Engineer: The target is gluconokinase: MSARKLAAIVVMGVSGAGKTTIAEALAEWLGYTCRDADEFHPPANIAKMSAGTPLTDDDRWPWLRAIAAAIDVAGKTGKPMVVTCSALKHAYRDVLLHGRDDVVFAYLAGSRELIASRLKQRKGHFMPPALLDSQFATLEEPRPDEPVITLDINHPVDQIVDTLVAKLQRER

The starting minibinder is: SKMEEILERMIEALANGKSASAKAARAQLQRLLRRMRRARRLSRRERREVAEEIYGEILQMFQDFEDSRMADRMEEIIEDVLSQ

Predicted structure:
Amino acid sequence: MSARKLAAIVVMGVSGAGKTTIAEALAEWLGYTCRDADEFHPPANIAKMSAGTPLTDDDRWPWLRAIAAAIDVAGKTGKPMVVTCSALKHAYRDVLLHGRDDVVFAYLAGSRELIASRLKQRKGHFMPPALLDSQFATLEEPRPDEPVITLDINHPVDQIVDTLVAKLQRER
Amino acid sequence: SKMEEILERMIEALANGKSASAKAARAQLQRLLRRMRRARRLSRRERREVAEEIYGEILQMFQDFEDSRMADRMEEIIEDVLSQ
């Protein structure tokens, strides 16, 4: 059990940072439910995705509010969750928090060079440069006044999870 | 073509996906595959242009999807096909 009751931990960062791997390991360690932000898209967004129409920020607000509502349910029921969400902009994080003091962002921080090199090393895997560039161009780094635990991804997964758990037990 | 193979494998990887987002991705990929197959009757240069357009649409899909498992699987498929 964590030292502090949380409604949610949002694992955030650019594509390729390892969000799913960390979120699953963390949720297993804590006994939390693990959820994916894509579960929360309203039907209108699903229709646009099916048609190949890019989402706009106006499309994202109802989606982010649906995640925030799920966080409210987790807090009310005492069944906390880990959710993966890139959450690249301050405004997105504000919607997810919506005034709560029991939500923490776990920011998987790594340089473009580190993430690109790791993707190349995974059995010859390669992330397209345009996608990674777009992610970093969108990213608004967390400010010190946000409830964010920054984790350096230049470590093995088990070490990153151990660091995060230790910080959750000590930090506020 | 390599783009057709990429699209076919991505569609197969999502065949049993039950989420609305997985179904949406599969529908988009099927549309892109049909477009790439229609391009077979074009010149080599024109087919390359269609493939580049389709690649851009796949990249946009990655930007709109937050499911890291789906994105990772699609990236693996691209790398596997390109490494052949």

Analyst: All structures and binding changes here are computed predictions, not laboratory measurements.

Engineer: Does the first trial, Q60E/R69E, leave the binder's affinity intact?

Analyst: No, predicted affinity drops. Binder Q60 in helix 3 rests against target P54, while R69 in helix 4 touches target T20 and forms a salt bridge with E24. The variant cannot be placed reliably. A glutamate facing E24 may be repelled, but either swap could be responsible.

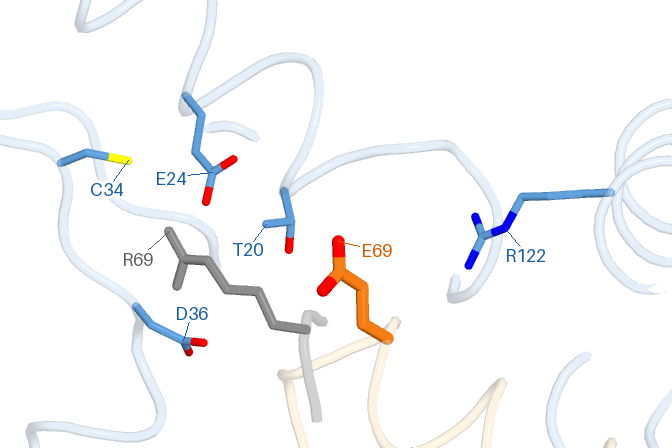
R69E near target T20, E24 and D36, with the old side chain gray, the new one orange and target residues blue. In every panel, a dashed line is a polar contact in that particular model; the text follows the consensus of the predictions, so the two can differ.

Engineer: Does D64R/E76Y strengthen or weaken the complex?

Analyst: It weakens the modelled complex, leaving no dependable pose. Binder D64 in helix 3 hydrogen-bonds to the backbone of target L55 and pairs with R60, whereas E76 in helix 4 has no steady partner. An arginine beside target R60 is a plausible problem, though this trial does not isolate it.

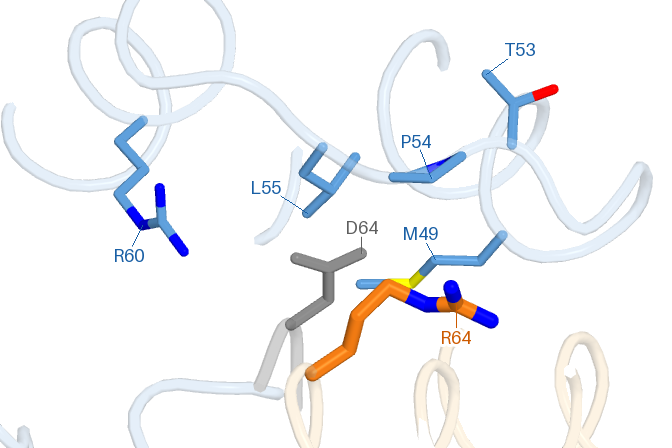
D64R with target P54, L55 and R60.

Engineer: If we swap in S68E, does the binder hold on any differently?

Analyst: Yes, it is predicted to hold on better, and this becomes the parent sequence, the base for further swaps. Early in helix 4, binder S68 contacts only target T20. Glutamate hydrogen-bonds to the backbone of target G16, G18, K19 and T20 and forms a salt bridge with K19. This glycine-rich stretch resembles a phosphate-binding loop, so its backbone amides probably welcome a negative charge.

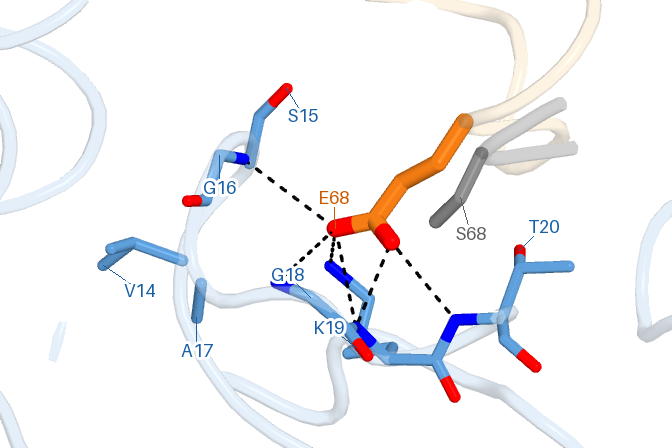
S68E with target G16, G18, K19 and T20.

Engineer: What is the expected affinity change for E68L?

Analyst: A predicted decrease, so E68 stays. The leucine variant has no trustworthy placement. Its side chain can supply neither the hydrogen bonds to the target backbone nor the charge pairing with K19, which suggests that filling this site takes polar chemistry as well as bulk.

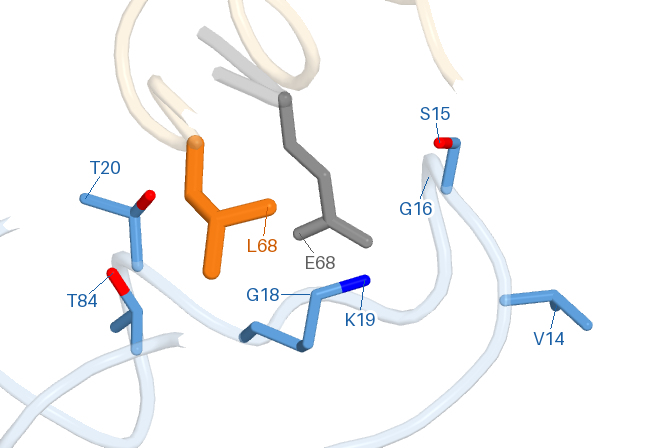
E68L beside target G16, G18, K19 and T20.

Engineer: Is the I78T version a better binder than the parent sequence?

Analyst: No, they are predicted to be on par, and I78 stays. That helix 4 isoleucine has no consistent target contact. Threonine touches target F126, and binder E66 picks up target C85, but these additions bring no evident benefit.

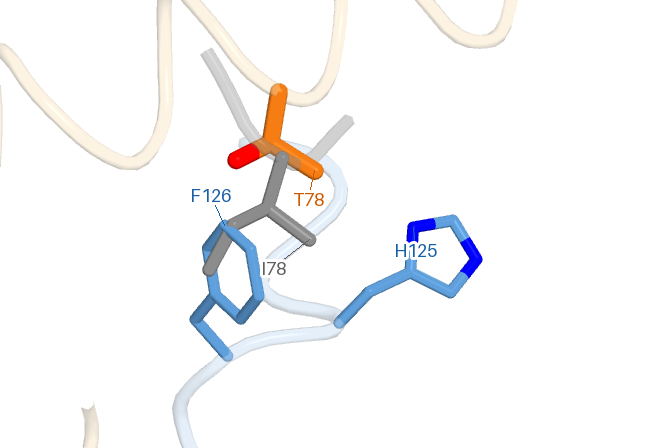
I78T with target H125 and F126.

Engineer: Does D64E leave affinity intact?

Analyst: Yes, predicted affinity is intact, though with no gain the parent sequence keeps D64. The longer acid retains the hydrogen bond to the backbone of target L55 and lies against P54 and L55, but loses the salt bridge with R60. That bridge may be dispensable, or the added packing may compensate.

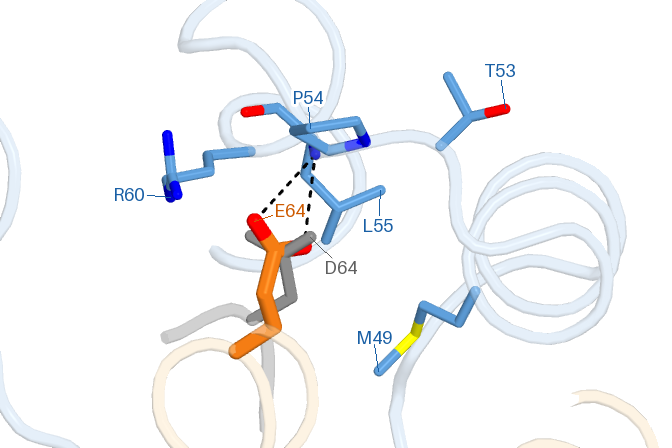
D64E beside target P54, L55 and R60.

Engineer: Does F62W strengthen or weaken the complex?

Analyst: Neither, by the prediction, so F62 remains. In helix 3, the phenylalanine only grazes target F126, and tryptophan only grazes L131. The larger ring apparently finds little extra surface to cover.

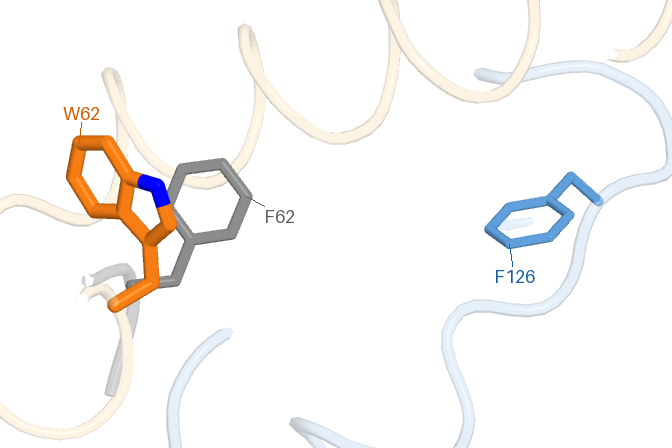
F62W with target F126.

Engineer: With E66Y, does the binder hold on any differently?

Analyst: Yes, it is predicted to lose much of its hold, and E66 stays. From the loop between helices 3 and 4, that glutamate nestles against target A37, D38 and W63. It hydrogen-bonds to the side chain and backbone of target S86, while its own backbone bonds to D38. The tyrosine variant has no reliable pose; a bulky neutral ring probably cannot reproduce this arrangement.

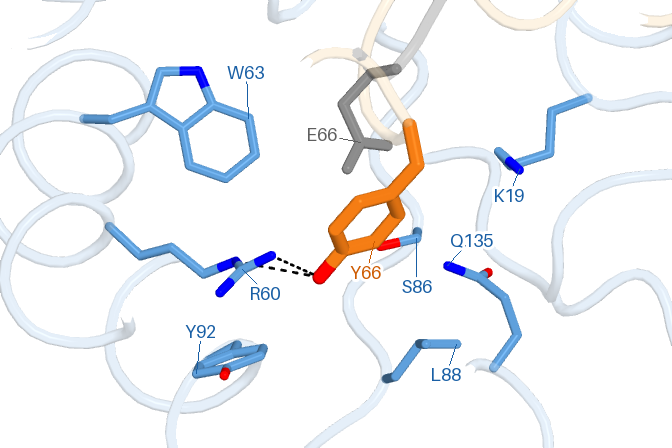
E66Y among target R60, W63 and S86.

Engineer: What affinity change is expected for L82Y?

Analyst: None to speak of is predicted, so the swap is set aside. Binder L82, late in helix 4, brushes target H125, and tyrosine finds no lasting partner. Binder E79 gains a hydrogen bond to the backbone of target K123, but position 82 itself seems peripheral.

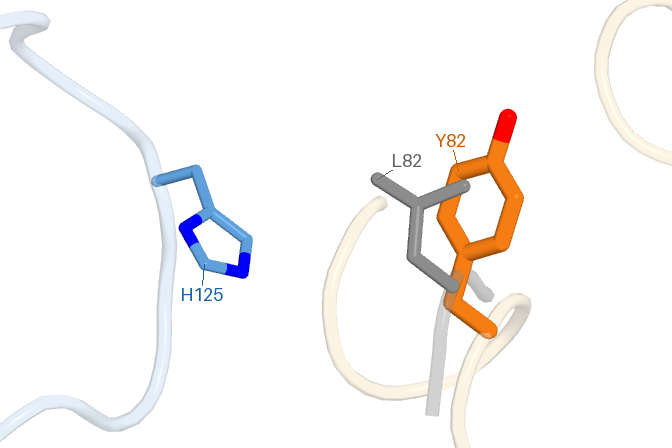
L82Y with target H125.

Engineer: Is Q28N a better binder than the parent sequence?

Analyst: Yes, far better in the prediction, and it is carried forward. Binder Q28 in helix 2 simply leans on target G52. Asparagine hydrogen-bonds to the G52 backbone, sits against target S50 and makes a backbone-to-backbone hydrogen bond with it. Binder A27 also reaches S50. The shorter amide seems to let the helix settle closer.

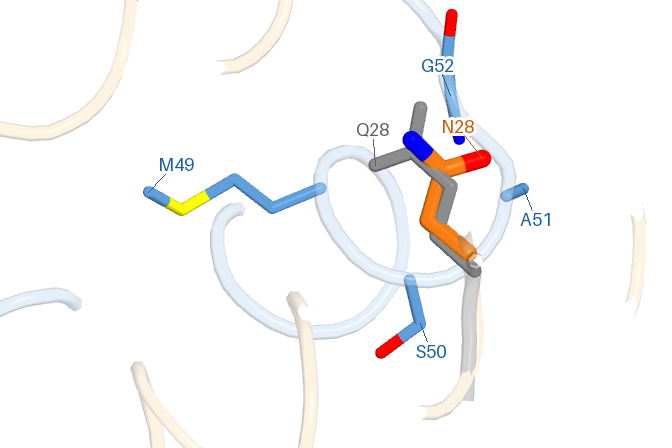
Q28N beside target S50, A51 and G52.

Engineer: Does D72T leave affinity intact?

Analyst: Yes, computed affinity is about the same, and the parent sequence is unchanged. Binder D72 in helix 4 forms salt bridges with target R122 and K123, while threonine hydrogen-bonds to R122. A neutral polar contact appears sufficient here.

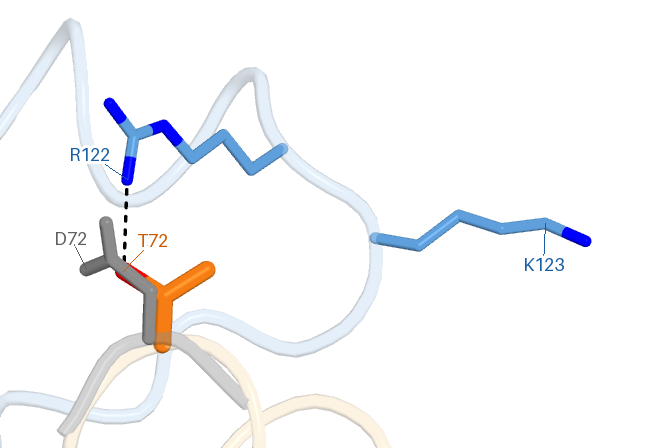
D72T with target R122 and K123.

Engineer: Does Q60M/D64L strengthen or weaken the complex?

Analyst: It greatly weakens the predicted complex, so neither swap is kept. Methionine scarcely reaches target P54, where binder Q60 rests. Leucine touches target M49, P54 and L55 but gives up the L55 backbone hydrogen bond and the R60 salt bridge. Binder A27 and R31 also lose packing. Since D64E is tolerated without the bridge, the hydrogen bond may matter more, although Q60M could share the blame.

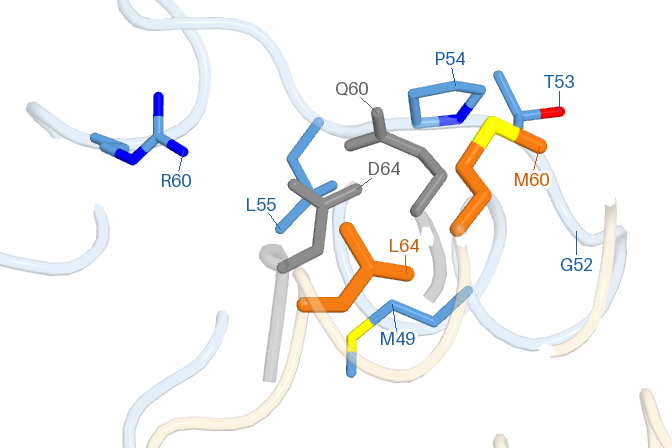
Q60M/D64L with target M49, P54, L55 and R60.

Engineer: If we swap in E66K, does the binder's hold change?

Analyst: Yes, its modelled hold falls sharply, and E66 is retained. Lysine keeps the backbone hydrogen bond to target D38 and contact with W63, but loses the bonds to S86 and brings positive charge near R60. Binder E68 and D72 also lose interactions. Together with E66Y, this suggests a pocket suited to an acidic hydrogen-bond acceptor.

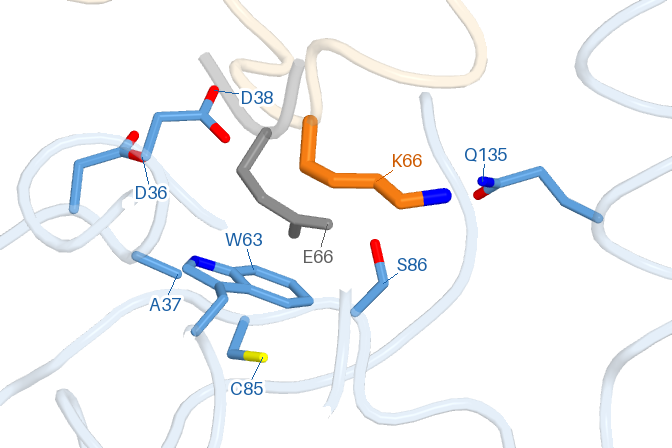
E66K among target D38, W63 and S86.

Engineer: What is the expected affinity change for S21V/E79S?

Analyst: A predicted increase, and both swaps join the parent sequence. In helix 2, binder S21 skims target D38 and I46, whereas valine fits against D38 and M49. In helix 4, serine trades glutamate's packing against target K123 and G124 for glancing contact with H125 and M127. Binder A27, R31 and F65 lose some packing. Valine's added nonpolar surface may explain the gain, but the swaps are not tested separately.

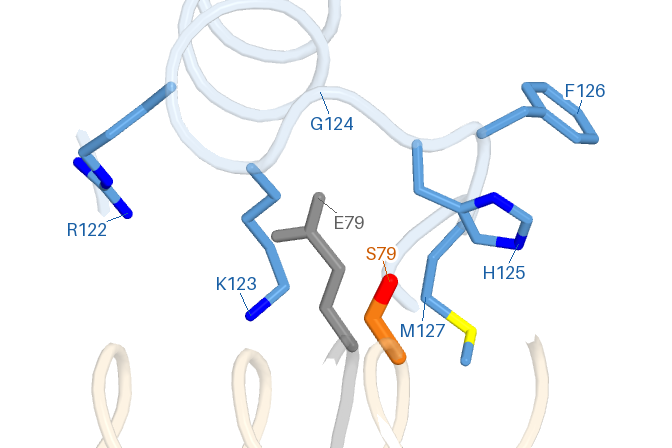
E79S with target K123, G124, H125 and M127.

Engineer: Is F65I/E76L a better binder than the parent sequence?

Analyst: Yes, it is predicted to bind better, and both are kept. Binder loop position 65 only brushes target D38 with either side chain. At 76, glutamate lies against target K123, while leucine hardly reaches it. These contacts do not explain the improvement.

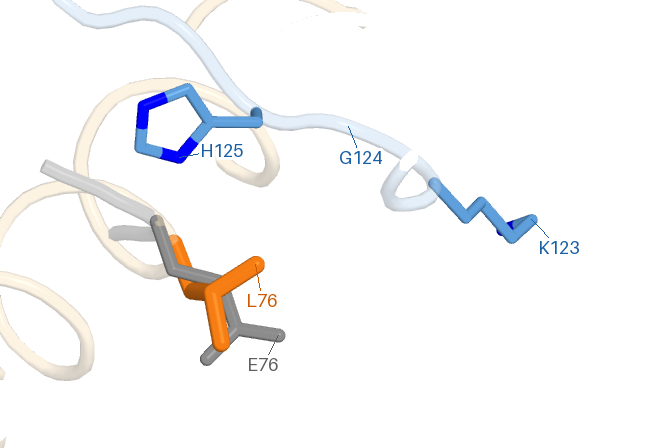
E76L with target K123, G124 and H125.

Engineer: Does A71V leave affinity intact?

Analyst: Predicted affinity actually increases, so V71 enters the parent sequence. The helix 4 alanine has no stable target contact, and valine just reaches target L131. Meanwhile, binder F62 gains packing against L131, D72 a salt bridge with target K123, and E75 contact with K123. The benefit may be indirect, with valine helping to seat its neighbours.

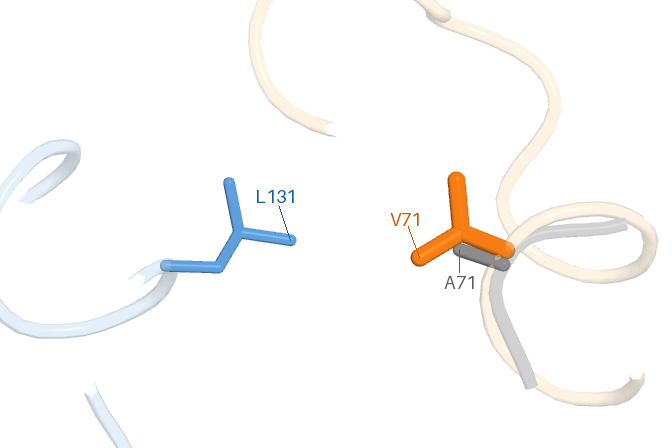
A71V with target L131.

Engineer: Does A24L strengthen or weaken the complex?

Analyst: It greatly weakens the modelled complex, and A24 stays. This helix 2 alanine sits against target M49 and S50. Leucine touches both and adds I46, but binder A20, V21 and A27 lose their respective contacts with target I46, M49 and S50. The larger side chain probably props the helix away.

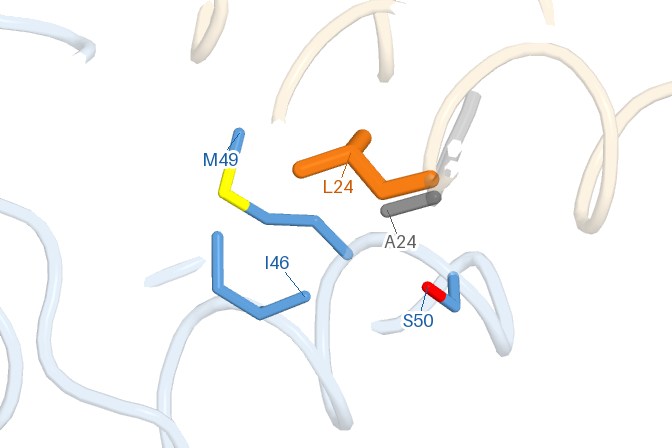
A24L beside target I46, M49 and S50.

Engineer: Which design ranks best overall?

Analyst: The one carrying S21V/Q28N/F65I/S68E/A71V/E76L/E79S. It has a confidently modelled interface and is predicted to bind far better than the start.

Its sequence is: SKMEEILERMIEALANGKSAVAKAARANLQRLLRRMRRARRLSRRERREVAEEIYGEILQMFQDIEDERMVDRMELIISDVLSQ

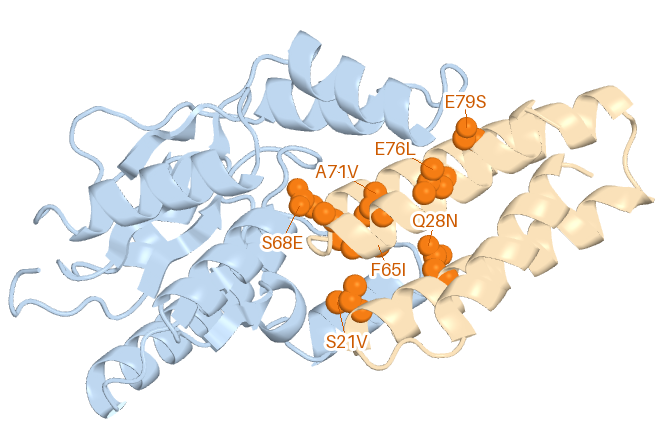
The whole final complex, with the target pale blue, the binder pale orange and side chains that differ from the start as orange spheres.

Engineer: What does this target want from a binder?

Analyst: The predictions favor glutamates at binder positions 66 and 68, the first bonding to target S86 beside W63, the second to K19 and the surrounding backbone. Along helix 2, they favor compact side chains against the target stretch from I46 to G52: alanine at 24, asparagine at 28 and possibly valine at 21. Position 64 accepts either acid, each bonding to the backbone of target L55. Valine is preferred to alanine at 71, while I65, L76 and S79 have support only from paired swaps. Positions 62, 72, 78 and 82 tolerate the alternatives tried.

The predictions argue against tyrosine or lysine at 66 and leucine at 24 or 68. Less certainly, because those swaps come in pairs, they also discourage removing the acid at 64, replacing binder Q60, or reversing the charge of binder R69 opposite target E24.